# Mutations in a minibinder directed at a Gemmataceae glutaredoxin domain

The starting design was an 80-residue helical minibinder that rested mainly by its third helix against a glutaredoxin domain-containing protein from Gemmataceae, possibly represented here by a single domain. All structures and binding outcomes below were computed by a predictive model, not measured.

Target sequence: MSKPIDWLYFRKSCTTCKKAKGFLEQEGAADAKETVDANKTKIGPAAALALLAGVTKVVAAKGKKVEVFDLKGGIPDEAALLARIIGPTGNLRAPTARVGKTMVVGFNEEAYQQEGLV

Starting design: SYITAEMVKRAVEAGDPELIERVIEKIMAQYADEDDDIEELVEELLRMIRTGEYREDPERFARLAKAMVAMMEEREEESQ

Here is the predicted structure of the unmutated complex.
């Protein structure tokens, strides 16, 4: 049984977002509790870090590459984290989903499965 | 009609927003499903052109265009 997606940052025009949405629909995931349109709301580095309040793990996926950041003791390397979650336009990457105390940035089928989004 | 990094440089140097828009639209199709970063840059550059924001913040437009060109150059070198 999938975990509820508490917060979803999503852009309809983004190919990766379309893949993530298709995968979630294919696997029967429930709708996110809150969805933010990434075209209307830009989230820069400071705001992105603020969203990590209470987050204990960040899973940053790009294609087949998945990196895991353990935040239980605080953010150990802020620059490395930002490099993985901020896109080239200077804003938080889409899609980004919060599930409990985990933030999943980007899309990877195995990461979504492992973190309980499906 | 493959768009090269050099063609993008020339379009930007010409300063013709309609030409730049046409070139960037072709880049979107060319890199669809290949590179999320190039897609993100293309979408933002097109948005800046279509809204007129490129006139309000020309330095950001140039910076993003340079980033896109650099990424395209990397892909061209990898493909040979």
């Amino acid at each position: 049984m999938s975990k509820p997606i508490d917060w979803l940052y999503f852009r309809k025009s983004c190919t990766t977002c379309k893949k993530a949405k298709g995968f979630l629909e294919q696997e029967g995931a429930a709708d996110a509790k809150e969805t933010v349109d990434a075209n209307k709301t830009k989230i820069g580095p400071a705001a992105a870090l603020a969203l990590l309040a209470g987050v204990t793990k960040v899973v940053a996926a790009k294609g087949k590459k998945v990196e895991v950041f353990d935040l239980k003791g605080g953010i150990p390397d802020e620059a490395a984290l930002l490099a993985r979650i901020i896109g080239p336009t200077g804003n938080l990457r889409a899609p980004t989903a919060r599930v409990g105390k985990t933030m999943v940035v980007g899309f990877n089928e195995e990461a979504y499965q492992q973190e309980g989004l499906v | 009609s493959y768009i090269t990094a050099e063609m993008v440089k020339r379009a930007v140097e010409a300063g013709d927003p309609e030409l730049i828009e046409r070139v960037i639209e072709k880049i979107m199709a060319q890199y669809a499903d290949e590179d999320d970063d190039i897609e993100e840059l293309v979408e933002e550059l097109l948005r800046m052109i279509r809204t007129g924001e490129y006139r309000e913040d020309p330095e950001r437009f140039a910076r993003l265009a340079k980033a896109m060109v650099a990424m395209m150059e990397e892909r061209e070198e990898e493909s040979q």

Binder Glu40 lay against the target loop formed by Gly87, Pro88 and Thr89, which binder Asp37, Leu41, Glu44 and, from helix 4, Arg60 also contacted. Binder Asp36, Glu39 and Glu43 hydrogen-bonded to target Thr16, Thr15 and Ser13, respectively. Salt bridges joined binder Asp37 to target Lys62 and binder Glu43 to target Arg11.

Each candidate was made from the best design so far and compared with it. Mutations always refer to the binder.

## 1. E40Y/E44D

In helix 3, Glu40 had hydrogen-bonded to the backbone and side chain of target Thr89, which binder Glu44 also touched. With E40Y/E44D, the modelled interaction became much weaker. No reliable placement emerged. Tyrosine may have fitted poorly against the loop, but the two mutations could not be separated.

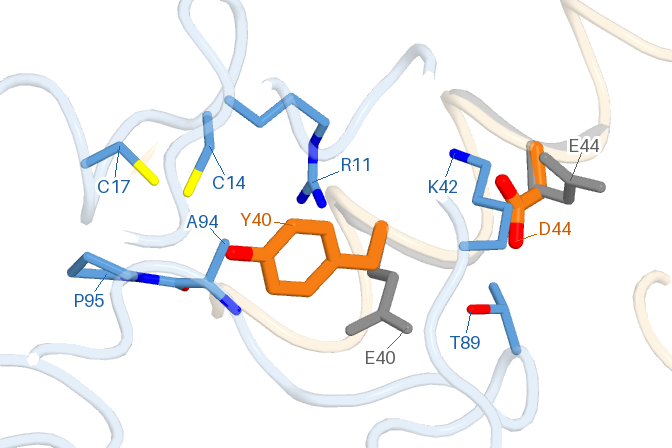
E40Y/E44D overlaid on the earlier pose near target Arg11, Lys42 and Thr89, with old side chains gray, new ones orange and target residues blue. These views use one predicted model apiece and draw its polar contacts as dashes; the text follows the consensus of the predictions, so the two can differ.

## 2. L41E/R60F

L41E/R60F replaced a leucine resting on target Pro88 and an arginine bonded to the backbone of target Thr89. The candidate was expected to be a far weaker binder, and its pose was uncertain. A carboxylate probably suited the nonpolar proline ring poorly, while a phenylalanine side chain cannot donate a hydrogen bond.

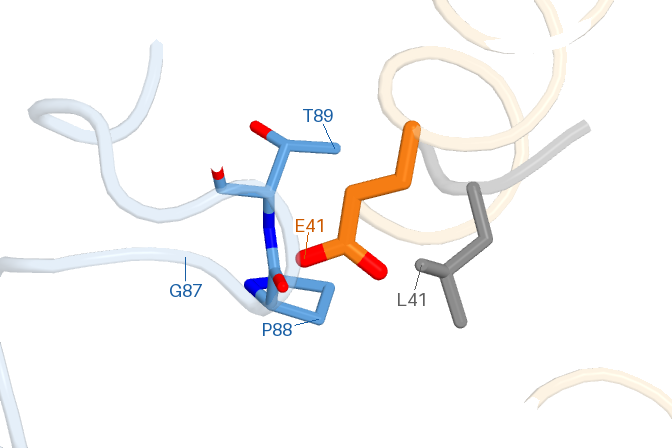
L41E superimposed on the earlier pose beside target Gly87, Pro88 and Thr89.

## 3. E39A/E40Q/L64Y

This candidate altered Glu39 and Glu40, hydrogen-bonded to target Thr15 and Thr89 respectively, and Leu64 in helix 4, which grazed target Pro88 and Thr89. It was far inferior by the score. Ala39 made no lasting contact and Gln40 retained only target Pro88. Tyr64 settled against target Thr89, apparently too little to offset the lost hydrogen bonds.

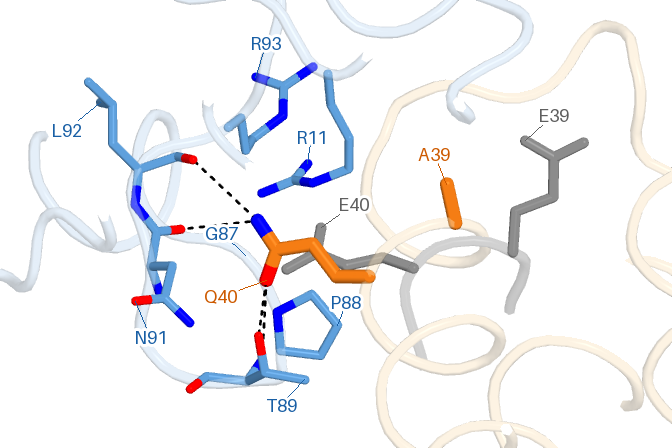
E40Q and E39A with target Arg11, Pro88, Thr89 and Arg93.

## 4. E40I/L41Q/E43H

Glu40 and Leu41, both on the target's Pro88 loop, were mutated along with Glu43, the partner of target Arg11 and Ser13. The combination was predicted to be harmful. The binder adopted a different pose, with Ile40 against target Lys62 and neither Gln41 nor His43 consistently engaged, suggesting that the original residues had helped to orient helix 3.

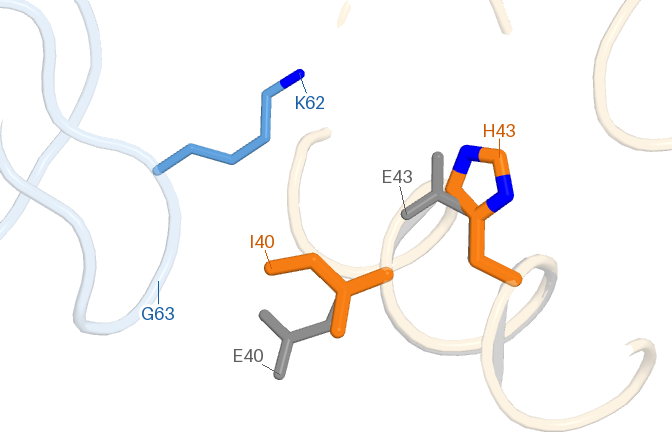
E40I and E43H with target Lys62 and Gly63, the old binder overlaid on the new pose.

## 5. E40T

E40T alone replaced the glutamate spanning target Gly87, Pro88 and Thr89. It was expected to reduce affinity sharply. Thr40 touched only Pro88, the hydrogen bonds to Thr89 disappeared, and binder Asp36 lost its bond to target Thr16. Threonine is polar, but it probably lacked the reach and hydrogen-bond geometry of the glutamate carboxylate.

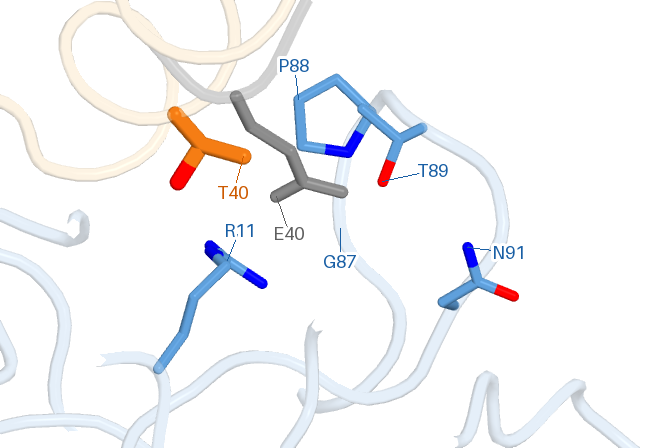
E40T beside target Gly87, Pro88 and Thr89.

## 6. L41Y/R60Q

Here Leu41, on target Pro88, became tyrosine, and Arg60, bonded to the backbone of target Thr89, became glutamine. The modelled interaction weakened greatly, and the binder could not be placed with confidence. The larger ring may have crowded the proline, or glutamine may have fallen short of the loop.

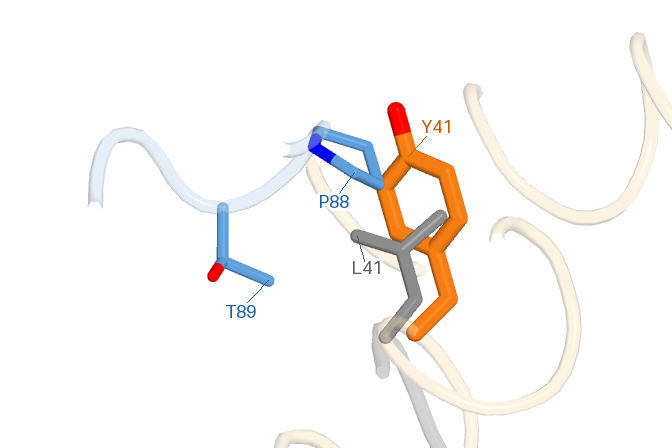
L41Y next to target Pro88 and Thr89.

## 7. D36L/E40I/L41A

Nonpolar side chains replaced Asp36, bonded to target Thr16, and Glu40, bonded to target Thr89, while Leu41 on target Pro88 was trimmed to alanine. A much weaker binder was predicted. No dependable pose was available to interpret, although none of the new side chains could have supplied the former hydrogen bonds.

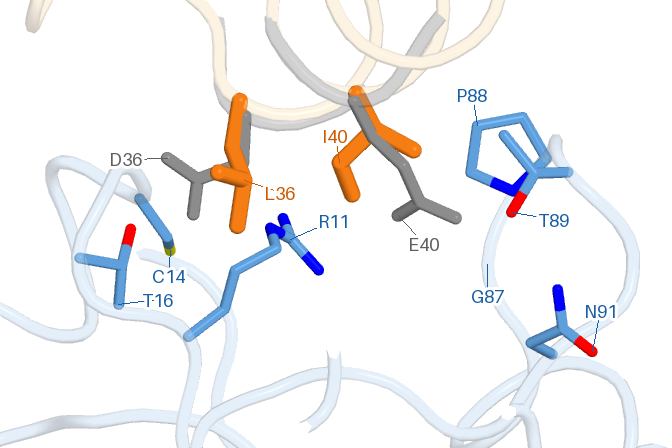
E40I and D36L laid over the earlier pose near target Thr16, Pro88 and Thr89.

## 8. D33G/E43I/E44K

These mutations affected loop residue Asp33, which brushed target Thr15 and Lys19; Glu43, paired with target Arg11 and Ser13; and Glu44, on target Thr89. Together they were expected to reduce affinity.

Gly33 remained peripheral, while Ile43 and Lys44 only skimmed target Ser13 and Thr89. Binder Ala32 gained contact with target Thr15, and binder Glu34 with target Lys19 and Gly63. However, binder Asp36 released target Thr16, and binder Glu40 lost part of its hold on the loop. These losses, with that of the salt bridge to target Arg11, probably outweighed the gains.

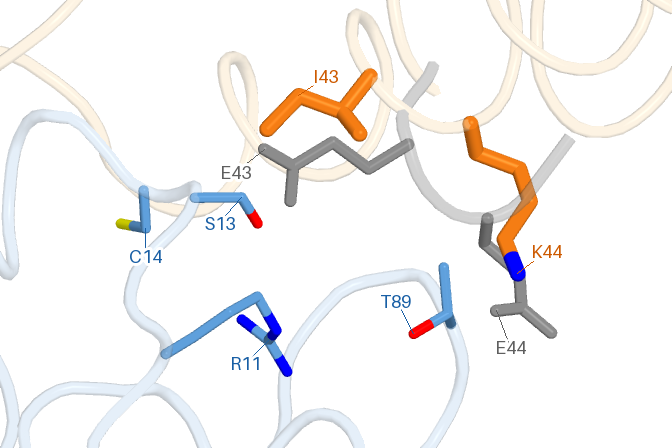
E43I and E44K with target Arg11, Ser13 and Thr89.

## 9. E43D

E43D shortened the helix 3 side chain that formed a salt bridge with target Arg11 and a hydrogen bond with target Ser13. The modelled interaction became stronger, and this candidate replaced the starting sequence as the best design so far.

Asp43 kept both bonds and also nestled against Arg11. Elsewhere, binder Met71 reached target Pro88, and binder Glu44 formed a salt bridge with target Lys42, although the like charge of binder Arg47 also approached that lysine. The shorter acid may have let the helix sit more snugly without giving up its charge pairing.

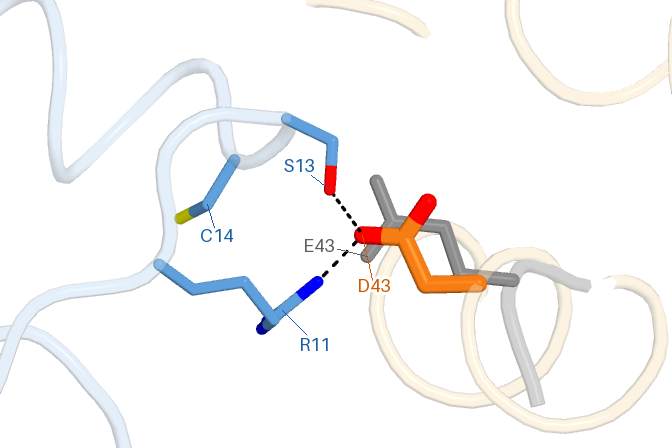
E43D facing target Arg11, Ser13 and Cys14.

## 10. Y2H/A70R/E74A

Tyr2 near the binder's amino terminus and Ala70 and Glu74 in helix 4 had no persistent target contacts. Y2H/A70R/E74A was predicted to be harmless but offered no advantage and was not kept. The replacements also stayed off the interface, which probably explained the indifference.

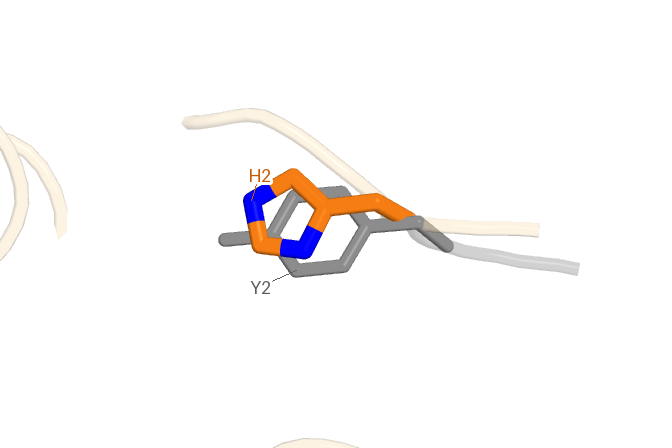
Y2H, with no target residue near enough to be drawn.

## 11. L19E/E74A

L19E in helix 2 was paired with E74A in helix 4, at positions that had not steadily engaged the target. Predicted affinity was essentially unchanged, and the pair was not carried forward. Neither new residue found a partner on the target.

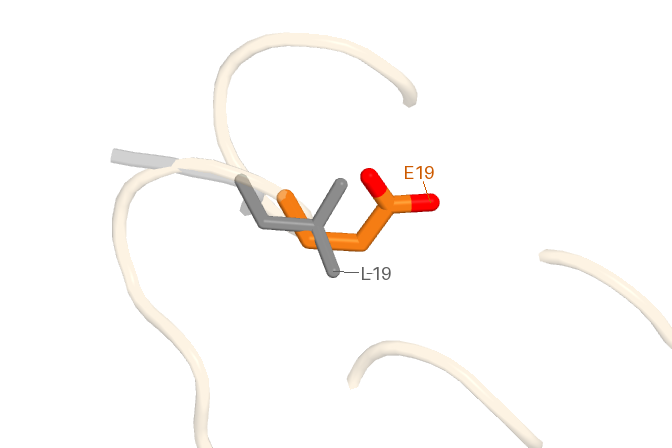
L19E, with no target residue within drawing range.

## 12. D36E/R50Q/E77A

D36E lengthened the acid bonded to target Thr16, while R50Q in helix 3 and E77A in helix 4 changed residues without stable target contacts. The candidate was superior by the score and became the best design so far, retaining E43D.

Glu36 left Thr16 to lie against target Lys62 and form a salt bridge with target Arg93, while binder Glu39 lost its bond to the backbone of target Thr15. Extra reach toward a basic patch was a plausible cause of the gain, but D36E was never tested alone.

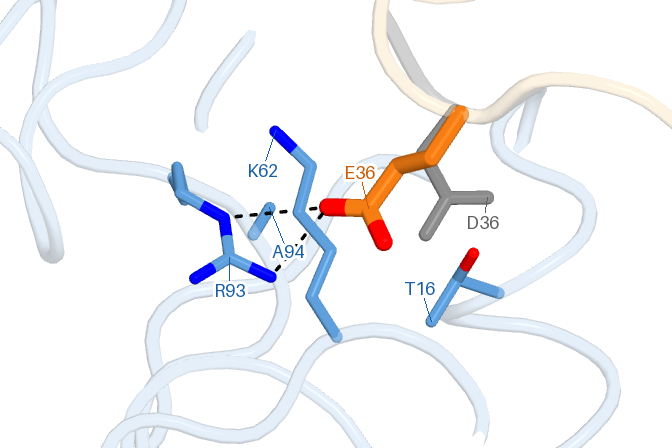
D36E among target Thr16, Lys62 and Arg93.

## 13. M28R/V42A

Neither Met28 in helix 2 nor Val42 in helix 3 had made sustained contact with the target. M28R/V42A was expected to enhance affinity, and both mutations joined the best design so far.

Arg28 only grazed target Ser13, and Ala42 remained unengaged. Binder Glu39, however, regained its backbone bond to target Thr15 and pressed against that residue, while binder Met71 eased away from target Pro88. The benefit may have been indirect, arising from adjusted packing between the binder's helices.

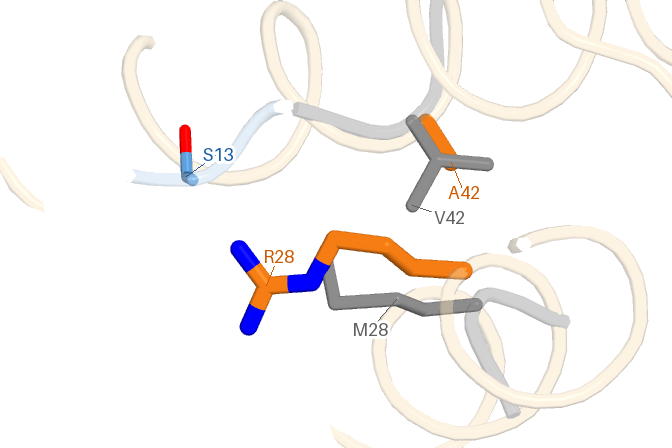
M28R and V42A with target Ser13.

## 14. E39K

E39K reversed the charge of the residue bonded to both the backbone and side chain of target Thr15. It was predicted to be very harmful. Lys39 lost those bonds and sat near the positive charge of target Lys19, while binder Asp43 lost its bonds to target Arg11 and Ser13. Binder Arg28 bonded to the Ser13 backbone but approached target Lys18. The target's helix at Thr15 probably favored a hydrogen-bond acceptor, and its lysines likely repelled another cation.

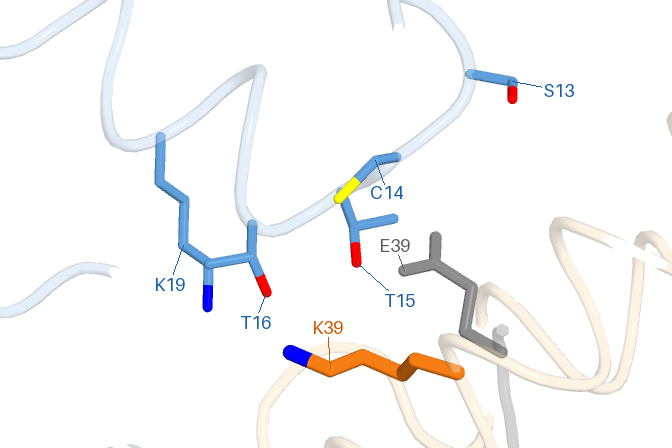
E39K near target Ser13, Thr15 and Lys19.

## 15. A67R/M71Y

In helix 4, Ala67 had no regular target contact and Met71 lightly touched target Pro88. A67R/M71Y left the modelled interaction about as strong as before and was not adopted. Arg67 lay against Pro88 and hydrogen-bonded to its backbone, while Tyr71 stayed marginal. The contacts did not explain the absence of a gain.

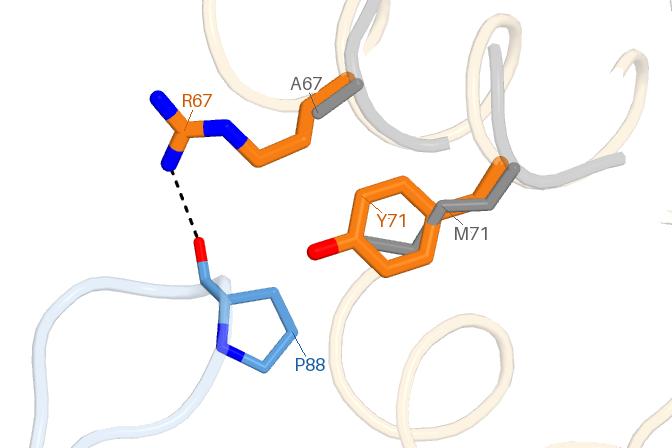
A67R and M71Y beside target Pro88.

## 16. A32L/E39S/L41I

Ala32 in helix 2 had brushed target Thr15, Glu39 had hydrogen-bonded to it, and Leu41 had rested on target Pro88. With A32L/E39S/L41I, the candidate was expected to be a much weaker binder. Leu32 met Thr15 and Ile41 preserved the proline contact, but Ser39 scarcely reached Thr15. Loss of the glutamate's bonds was the likeliest cause, consistent with the other mutations at position 39, though it was not isolated here.

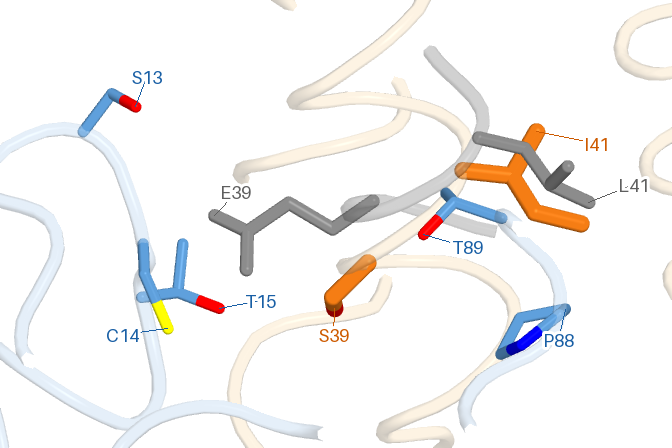
E39S and L41I with target Thr15, Pro88 and Thr89.

## The final design and what the target favors

The best design overall was candidate 13, carrying M28R/D36E/V42A/E43D/R50Q/E77A. It was predicted to be a far stronger binder than the starting design, with a confidently modelled interface.

Final design: SYITAEMVKRAVEAGDPELIERVIEKIRAQYADEDEDIEELADELLRMIQTGEYREDPERFARLAKAMVAMMEEREAESQ

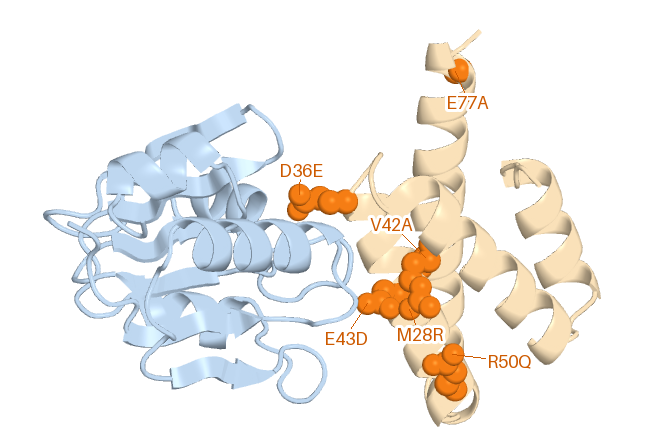
The final complex, with the target pale blue, the binder pale orange and side chains that differ from the start shown as orange spheres.

The predictions favored an acidic face on helix 3, matched to the target's hydroxyl groups, backbone and basic residues. The clearest requirements were glutamates at binder positions 39 and 40, hydrogen-bonded to target Thr15 and Thr89. Length mattered alongside charge: aspartate was preferred at 43, opposite target Arg11 and Ser13, whereas glutamate at 36, introduced with other mutations, reached target Arg93. Binder Asp33, Asp37 and Glu44 added salt bridges to target Lys19, Lys62 and Lys42, respectively.

The predictions also favored keeping binder Leu41 on target Pro88 and binder Arg60 at the backbone of target Thr89, although both were changed only in combinations. Extra contact from helix 4 brought no evident benefit. The changes to avoid, according to the model, were a positive charge at 39 and the replacement of the central acids at 39, 40 and 43 with neutral side chains, whether polar or hydrophobic.